Interviewer: What is the target?

Designer: It is the transcriptional regulator BlaI from Actinomycetes, possibly just one domain of it. The binder is a nanobody of 114 residues.

Interviewer: The target sequence is: MTARKTTSRASRRTAARQTRPLPGLGELEAAIMDVVWRTDDAVRVRDVLDELEPLRKPAYTTVMTVMDNLYRKGWLSRELDGRAYSYQATRDRIQAATDALRELLADSGDPAAALLHFARSATTAESRALTRGLKERGRRR

The starting nanobody is: QVQLVESGGGLVQAEGSLRLSCLVSGDISETYMLGWYRQAPGKQREFVARISSDGSTKYADSVRGRFTISKDNSKKTLYLQMGSLQPEDTAVYYCRLYQQDAYWGQGTQVTVSS

Predicted structure:
């Protein structure tokens, strides 16, 4: 979420529909991953290009290079499908976000303390989600 | 290097059930998705199901409520429980790992007689 909601006045960006790039993704990389995550099937470079914002479309070769970078970074899986690569995400969006969160905790030097601090300052919505998740884990163990 | 070996295919009557297994050798750590695909004679390989490292799942519409994907990390095994099988489910079933290069098993034949 990039914007704070202070009034009912609509901004040019709807904060609820726009997400910040996950750690490790630049702006174009994030836009490409958003396209890939919206698509249930594998995608080609042309499919991604067609889905990007028309007024700021990068060149085909730019999208191809960035998707190749995402593949090398482990964000995309690919397979040669006829004469062109077909790409799919290696993780869904929520899994990728969870992985990023775990990396931040691991890098904190004290994951338990970081989790405690987060929980003590959690919003109401975050508290409900954590409670549900912990209850579901306990029932499924 | 990762290797995938499917098993559990066979001949089954319509409305029957089968459980496919895919043994994954190598690191199947929690980062990447695993899935099942199938290829019927004369058709393109198609998606059946996938499972993320946290256990969340996605299914093709054609297997709605009939198939269940699961995994057992201790056995390094991916499963596909197939119920209410129909002749159109006849295909070679492939296990896939969603690493940078897609890894595929050799496939296991499922034949559903009417």
């Amino acid at each position: 979420m990039t914007a704070r909601k202070t009034t009912s006045r609509a901004s040019r960006r709807t904060a609820a529909r726009q997400t910040r790039p996950l750690p490790g993704l630049g702006e174009l990389e994030a836009a490409i991953m958003d396209v890939v995550w919206r698509t249930d099937d594998a995608v080609r470079v042309r499919d991604v290009l067609d889905e990007l914002e028309p007024l700021r479309k990068p060149a085909y070769t730019t999208v191809m290079t960035v998707m190749d970078n995402l593949y090398r970074k482990g964000w995309l899986s690919r397979e040669l499908d006829g004469r062109a690569y077909s790409y799919q995400a290696t993780r869904d969006r929520i899994q990728a976000a969870t992985d990023a969160l775990r990396e931040l905790l691991a890098d904190s030097g004290d994951p338990a303390a970081a989790l405690l601090h987060f929980a003590r300052s959690a919003t109401t919505a975050e508290s409900r989600a954590l409670t549900r998740g912990l209850k579901e884990r306990g029932r499924r163990r | 290097q990762v290797q995938l070996v499917e098993s559990g295919g066979g001949l089954v009557q319509a409305e029957g059930s089968l459980r496919l297994s895919c043994l994954v050798s190598g690191d199947i750590s929690e980062t990447y998705m695993l899935g099942w695909y199938r290829q019927a004679p004369g058709k393109q390989r198609e998606f059946v199901a996938r499972i993320s490292s946290d256990g969340s799942t996605k299914y093709a519409d054609s297997v709605r409520g009939r198939f269940t994907i699961s995994k057992d990390n201790s056995k390094k095994t991916l499963y596909l429980q197939m119920g209410s099988l129909q002749p159109e489910d006849t295909a070679v079933y492939y296990c896939r790992l969603y690493q940078q290069d897609a890894y595929w098993g050799q496939g296991t034949q499922v034949t559903v007689s009417s």

Where do they meet?

Designer: Numbering runs sequentially along each chain, without an antibody scheme. The site spans the target's strand residues Ser77 to Glu79 and Gln88, the loop from Thr90 to Asp92, the loop residue Asp40, and the helical Tyr71 and Gln95. All three CDRs take part, and the binder's framework residues Arg45 and Trp104 reach the target's Glu79. Every structure and outcome here is computed; none is measured.

Interviewer: Does p.Gln100Pro, in CDR3, strengthen binding?

Designer: Yes, predicted binding is far stronger. Gln100 hydrogen-bonds to the backbone of the target's Tyr71 and Arg72. Proline gives that up, keeps the packing on Tyr71 and the backbone hydrogen bond with Arg78, and adds packing on Gly74 and Thr90. The binder's Tyr98 now also rests on Thr90, and its Asp101 on Tyr71. The compact ring probably fits snugly while stiffening the loop. This candidate becomes the baseline.

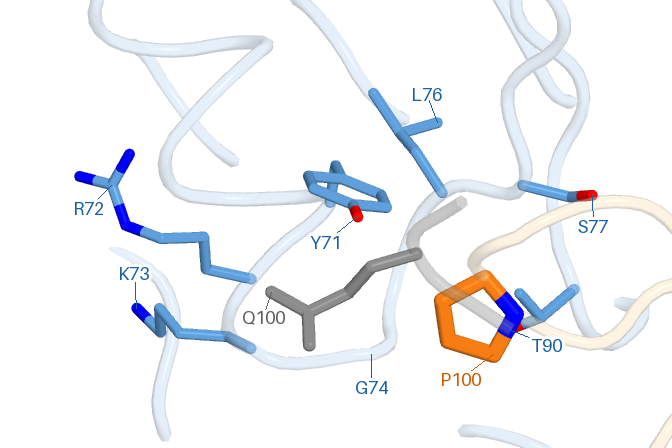
The p.Gln100Pro swap near target Tyr71, Gly74 and Thr90, with the old side chain gray, the new one orange and target residues blue. Dashes in these pictures mark polar contacts in a single prediction; only those that persist from model to model count as bonds in the text.

Interviewer: Would p.Tyr98Arg, also in CDR3, be a step backward?

Designer: Yes, predicted binding worsens sharply. Tyr98 lies against the target's Gln88 and Thr90, whereas the arginine candidate has no reliable placement on the target. A flexible, charged chain may be a poor substitute for a flat ring there. Tyrosine stays.

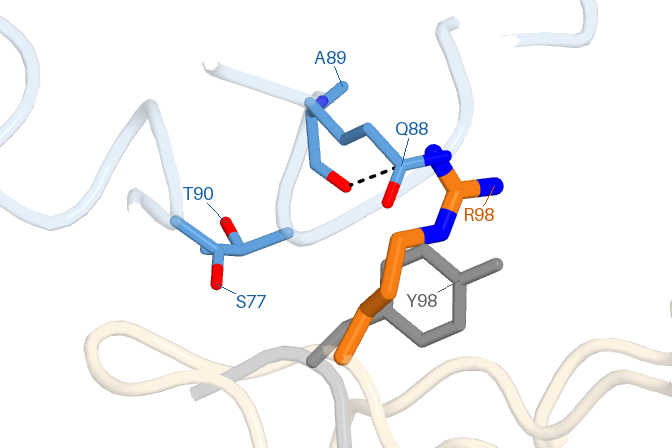
The p.Tyr98Arg swap beside target Ser77, Gln88, Ala89 and Thr90.

Interviewer: In which direction does p.Arg50Ser, in CDR2, push binding?

Designer: Steeply downward in the prediction, so the baseline stands. Arg50 only grazes the target's Thr39, Asp40 and Gln88, yet with serine the complex becomes uncertain. Such light contacts don't explain the loss, though the positive charge near Asp40 may matter.

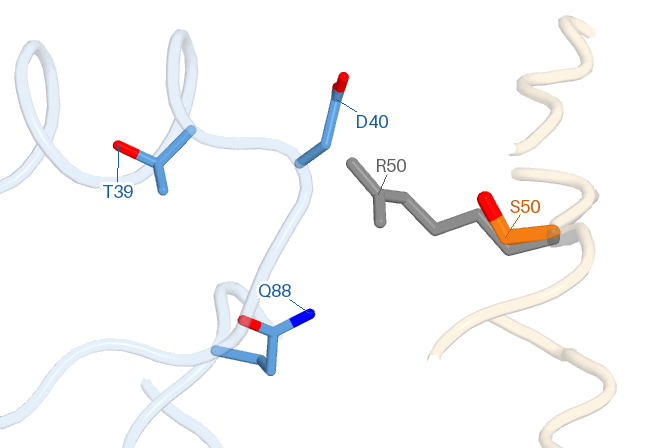
The p.Arg50Ser variant laid onto the earlier pose, near target Thr39, Asp40 and Gln88.

Interviewer: Does p.Asp101Ser, in CDR3, compromise recognition of the target?

Designer: Yes, modelled recognition suffers badly. Asp101 hydrogen-bonds to the target's Tyr71 and packs against it, and no convincing arrangement emerges with serine. A carboxylate is a good acceptor for a tyrosine hydroxyl, which a shorter, neutral side chain may struggle to replace. Aspartate is retained.

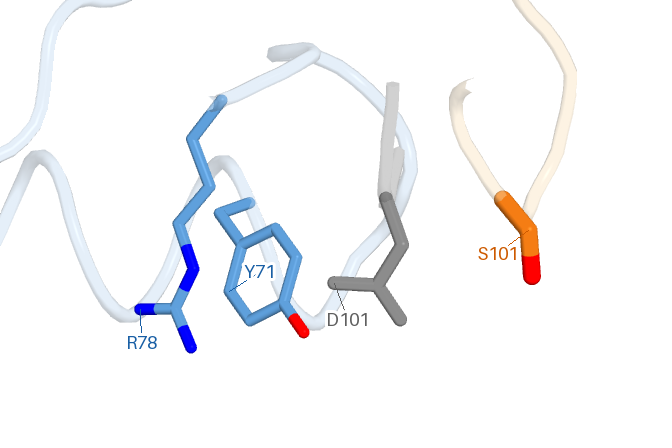
The p.Asp101Ser variant laid onto the earlier pose, beside target Tyr71 and Arg78.

Interviewer: I need a binder at least as good as the baseline. Does p.Met33Tyr, in CDR1, clear that bar?

Designer: No, it is predicted to fall far short. Met33 lies along the target's Thr90, Arg91 and Asp92, with a backbone hydrogen bond to Thr90. The tyrosine candidate cannot be placed with confidence. Methionine can bend to follow a surface, while a broad, rigid ring might push the backbones apart.

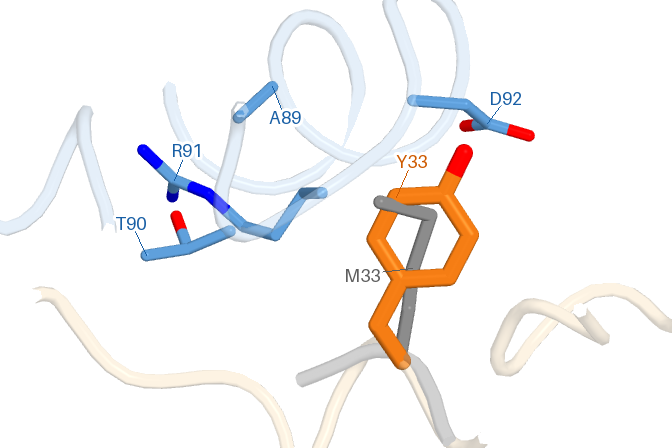
The p.Met33Tyr variant laid onto the earlier pose, along target Ala89 to Asp92.

Interviewer: Is the p.Tyr98Gln candidate a stronger binder than the baseline?

Designer: No, it is expected to be much weaker. No dependable interface replaces the one where tyrosine meets the target's Gln88 and Thr90. Glutamine is neutral, so arginine's charge is unlikely to be the whole problem here. Both lack the aromatic face.

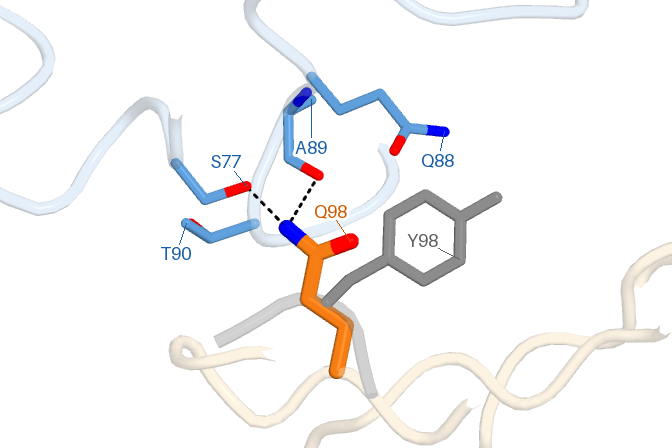
The p.Tyr98Gln swap near target Ser77, Gln88 and Thr90.

Interviewer: Does p.Tyr98Leu strengthen binding?

Designer: No, computed binding gets far weaker, and the binder's position is again unresolved. Leucine offers the target's Gln88 and Thr90 a hydrophobic surface, but a shorter, branched one. With charged, polar and aliphatic replacements all losing, I infer that tyrosine's shape, and perhaps its hydroxyl, matters. The baseline keeps it.

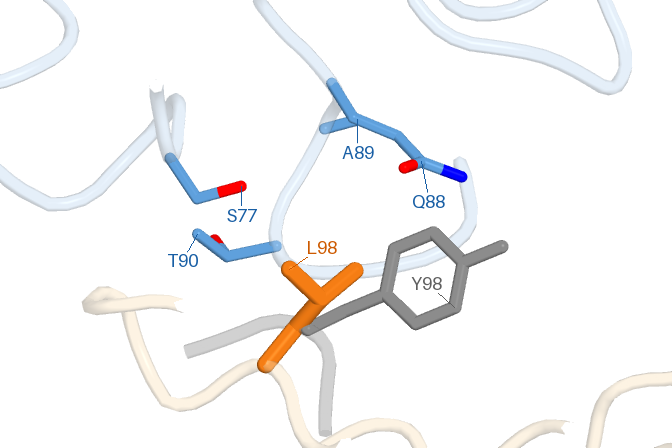
The p.Tyr98Leu swap with target Ser77, Gln88, Ala89 and Thr90.

Interviewer: Would p.Arg96Leu, at the base of CDR3, be a step backward?

Designer: Yes, a large one in the prediction. Arg96 hydrogen-bonds to the target's Ser77, which leucine's side chain cannot do, and the candidate finds no trustworthy fit. This spot seems to need a long, polar side chain, so arginine remains.

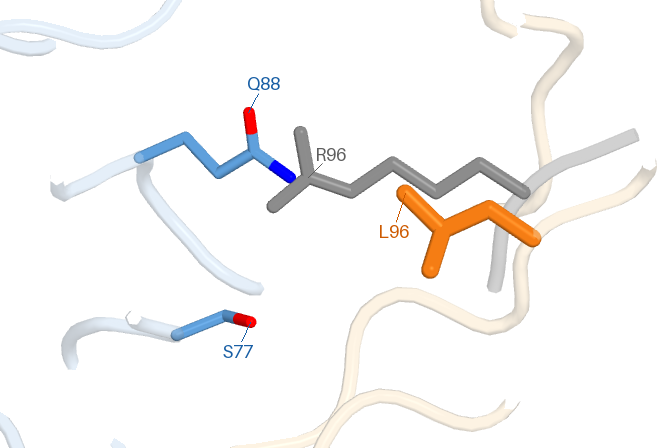
The p.Arg96Leu swap beside target Ser77 and Gln88.

Interviewer: Which way does p.Ala102Val, further along CDR3, push binding?

Designer: Far downward, as modelled. Ala102 just brushes the target's Ser77, Arg78 and Glu79. Valine does pack against Glu79, but the salt bridge between Glu79 and the binder's Arg45 disappears. The added bulk plausibly disturbs that pairing, so a new contact can come at a net cost. Alanine stays.

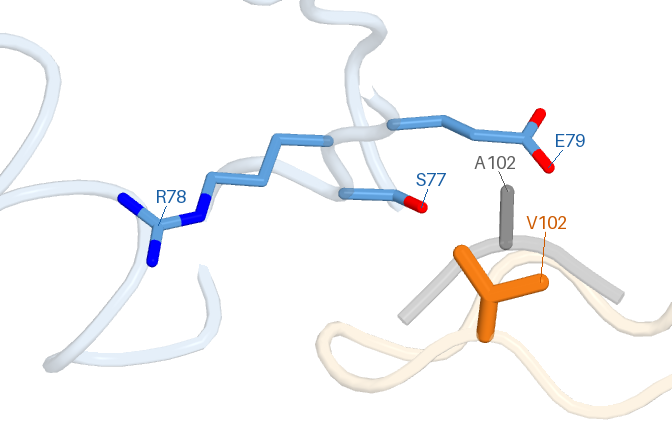
The p.Ala102Val swap next to target Ser77, Arg78 and Glu79.

Interviewer: Does p.Met33Glu compromise recognition?

Designer: Yes, predicted recognition is severely compromised. The fit of methionine along the target's Thr90 to Asp92 gives way to an uncertain complex. Glutamate might seem suited to the target's Arg91, but it would also bring a negative charge near Asp92. Together with the tyrosine result, this suggests keeping a flexible, nonpolar side chain here.

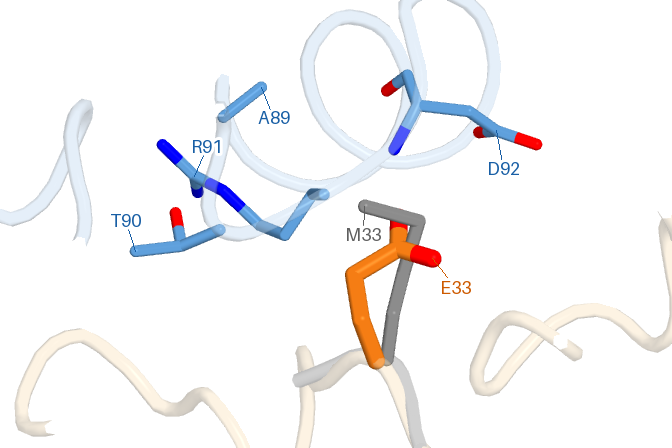
The p.Met33Glu variant laid onto the earlier pose, near target Thr90, Arg91 and Asp92.

Interviewer: Is p.Pro100Tyr at least as good as the baseline?

Designer: No, it falls well short in the prediction. Proline nestles against the target's Tyr71, Gly74 and Thr90, while tyrosine yields no credible binding geometry. It is bulkier and frees the backbone. Since proline also beats glutamine, compactness and rigidity are the likely advantages, and it stays.

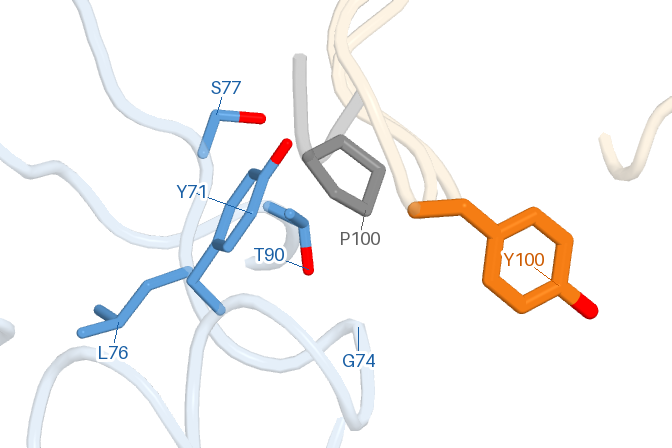
The p.Pro100Tyr swap among target Tyr71, Gly74 and Thr90.

Interviewer: Is the p.Asp101Thr candidate a stronger binder?

Designer: No, it is computed to be far weaker. Aspartate's hydrogen bond and packing with the target's Tyr71 have no clear successor, because the complex is poorly defined. Neither serine nor threonine substitutes for it, which points to the carboxylate's charge or reach. The baseline is unchanged.

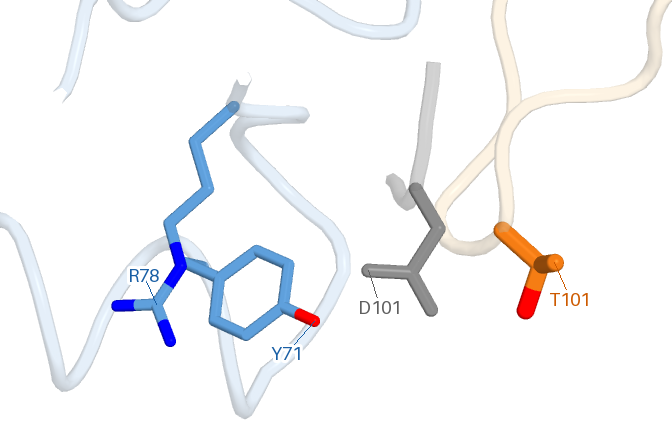
The p.Asp101Thr swap beside target Tyr71 and Arg78.

Interviewer: Does p.Ala102Leu strengthen binding?

Designer: No, predicted binding gets much weaker. Where alanine sits lightly beside the target's Ser77 to Glu79, leucine leaves the binder without a settled position. As with valine, crowding is a reasonable explanation, so sparse contact need not mean spare room. Alanine is kept.

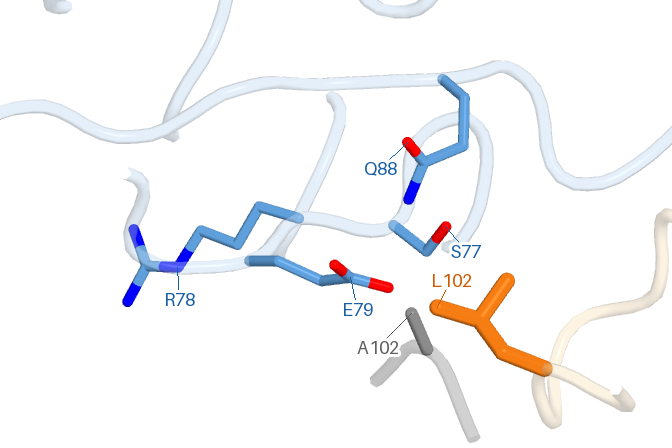
The p.Ala102Leu swap near target Ser77, Arg78, Glu79 and Gln88.

Interviewer: Would p.Gln99Thr, in CDR3, be a step backward?

Designer: No, it is a predicted step forward. Both residues make the same backbone hydrogen bond to the target's Ser77. The gains appear in CDR1, where the binder's Thr31 adds a hydrogen bond to the target's Arg91 and its Met33 adds packing on Ala89. Threonine branches close to the backbone and may steady CDR3, helping the binder seat itself, though the local contacts don't establish that. The new baseline carries Thr99 and Pro100.

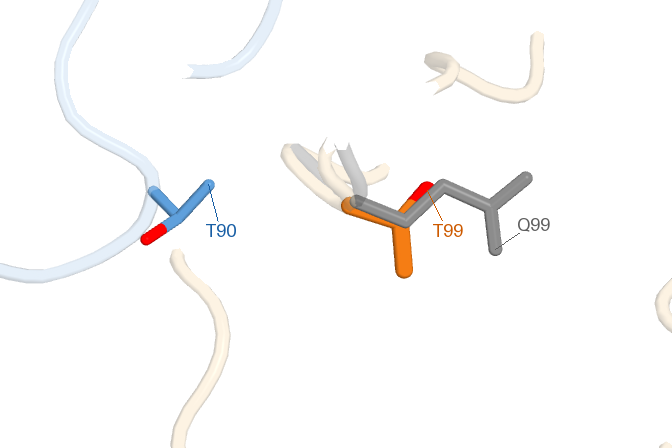
The p.Gln99Thr swap with target Thr90.

Interviewer: In which direction does p.Lys58Arg, in CDR2, push binding?

Designer: Nowhere; predicted binding stays about level. Lysine and arginine each pack on the target's Asp40 and form a salt bridge with it. The binder's Tyr98 picks up contact with the target's Ser77, without evident benefit. Either positive side chain seems to serve, and the baseline retains lysine.

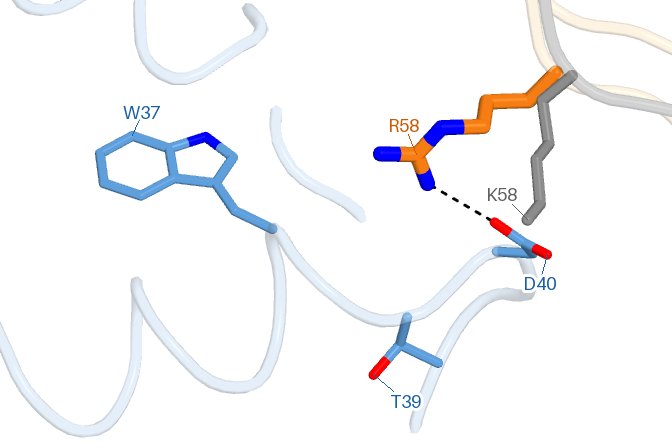
The p.Lys58Arg swap near target Trp37, Thr39 and Asp40.

Interviewer: Does p.Ser52Tyr, also in CDR2, compromise recognition?

Designer: No, modelled recognition improves. Ser52 hydrogen-bonds to the target's Asp92 and packs on it. Tyrosine keeps the packing and reaches across to hydrogen-bond with Asp40 instead. Around it, the binder's Arg50 gains a salt bridge with Asp40, its Met33 gains packing on Asp92, and its Ser53 trades a hydrogen bond to Gln95 for a backbone one to Asp92. The binder's Asp54 also no longer sits close to the like-charged Asp92. Linking both acidic loops while easing that repulsion probably accounts for the gain, and Tyr52 joins the baseline.

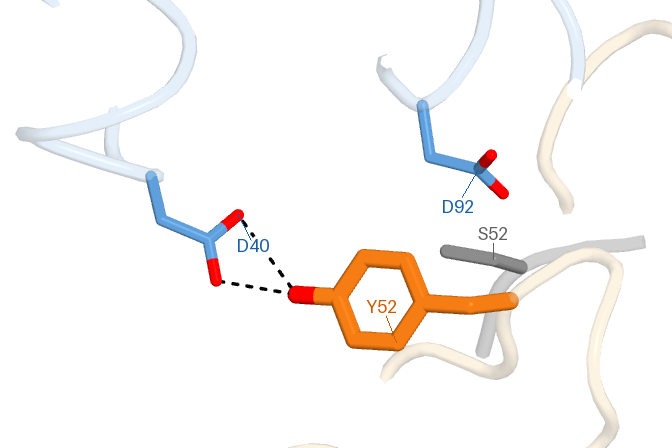
The p.Ser52Tyr swap with target Asp40 and Asp92.

Interviewer: I still need to match the baseline. Does p.Thr31Ser, in CDR1, clear that bar?

Designer: Yes, it is predicted to roughly match it. Both residues pack on the target's Arg91 and Gln95, but serine hydrogen-bonds to Gln95 and Asp99 in place of Arg91. Meanwhile the binder's Tyr32 loses its packing on Arg91, and its Lys58 loses the salt bridge with Asp40. Gains and losses appear to cancel, so threonine stays.

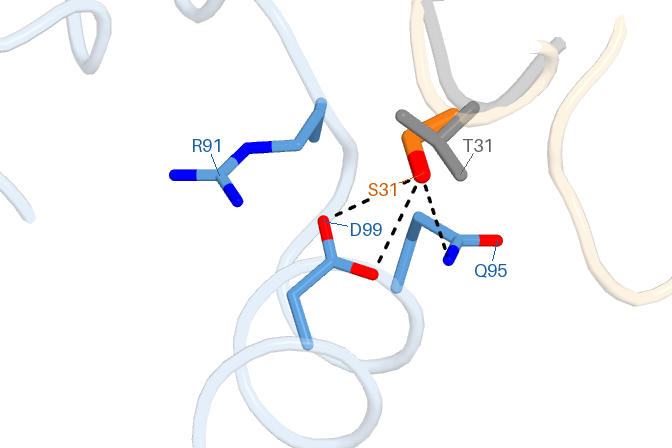
The p.Thr31Ser swap beside target Arg91, Gln95 and Asp99.

Interviewer: Which design comes out best overall?

Designer: The one carrying p.Ser52Tyr/p.Gln99Thr/p.Pro100, that is, the Tyr52 and Thr99 swaps added to p.Gln100Pro. It has a confidently modelled interface and is predicted to bind far better than the starting nanobody. Its sequence is: QVQLVESGGGLVQAEGSLRLSCLVSGDISETYMLGWYRQAPGKQREFVARIYSDGSTKYADSVRGRFTISKDNSKKTLYLQMGSLQPEDTAVYYCRLYTPDAYWGQGTQVTVSS

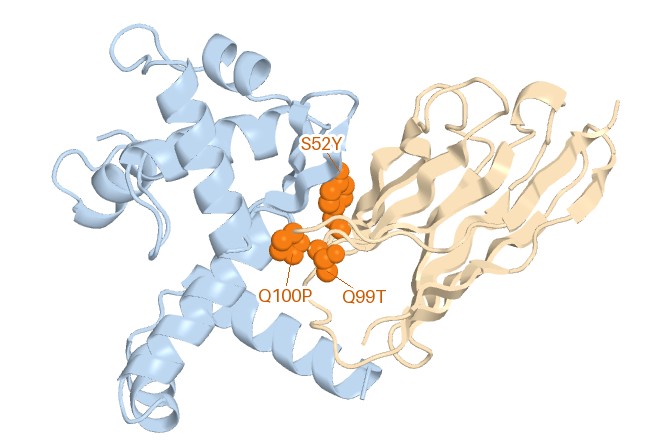
The whole final complex, with the target pale blue, the binder pale orange and the side chains that differ from the start as orange spheres.

Interviewer: What does this target want from a binder?

Designer: The predictions favor a compact, probably stiffened CDR3. Proline at 100 fits against the target's Tyr71, Gly74 and Thr90, and threonine at 99 supports it. Around them, the binder needs aromatic Tyr98 on Gln88 and Thr90, acidic Asp101 on Tyr71, and long, polar Arg96 on Ser77. Small Ala102 seems to leave room for the framework's Arg45 to pair with the target's Glu79.

In CDR1, they favor flexible, nonpolar Met33 along the target's Ala89 to Asp92, with threonine or serine at 31. In CDR2, they favor Arg50 and lysine or arginine at 58 facing the target's Asp40, with Tyr52 spanning from Asp40 to Asp92.

They argue against extra bulk at binder positions 100 and 102, a ring or negative charge at 33, nonaromatic replacements at 98, and removing the charged side chains at 50, 96 or 101, even where their contacts look slight.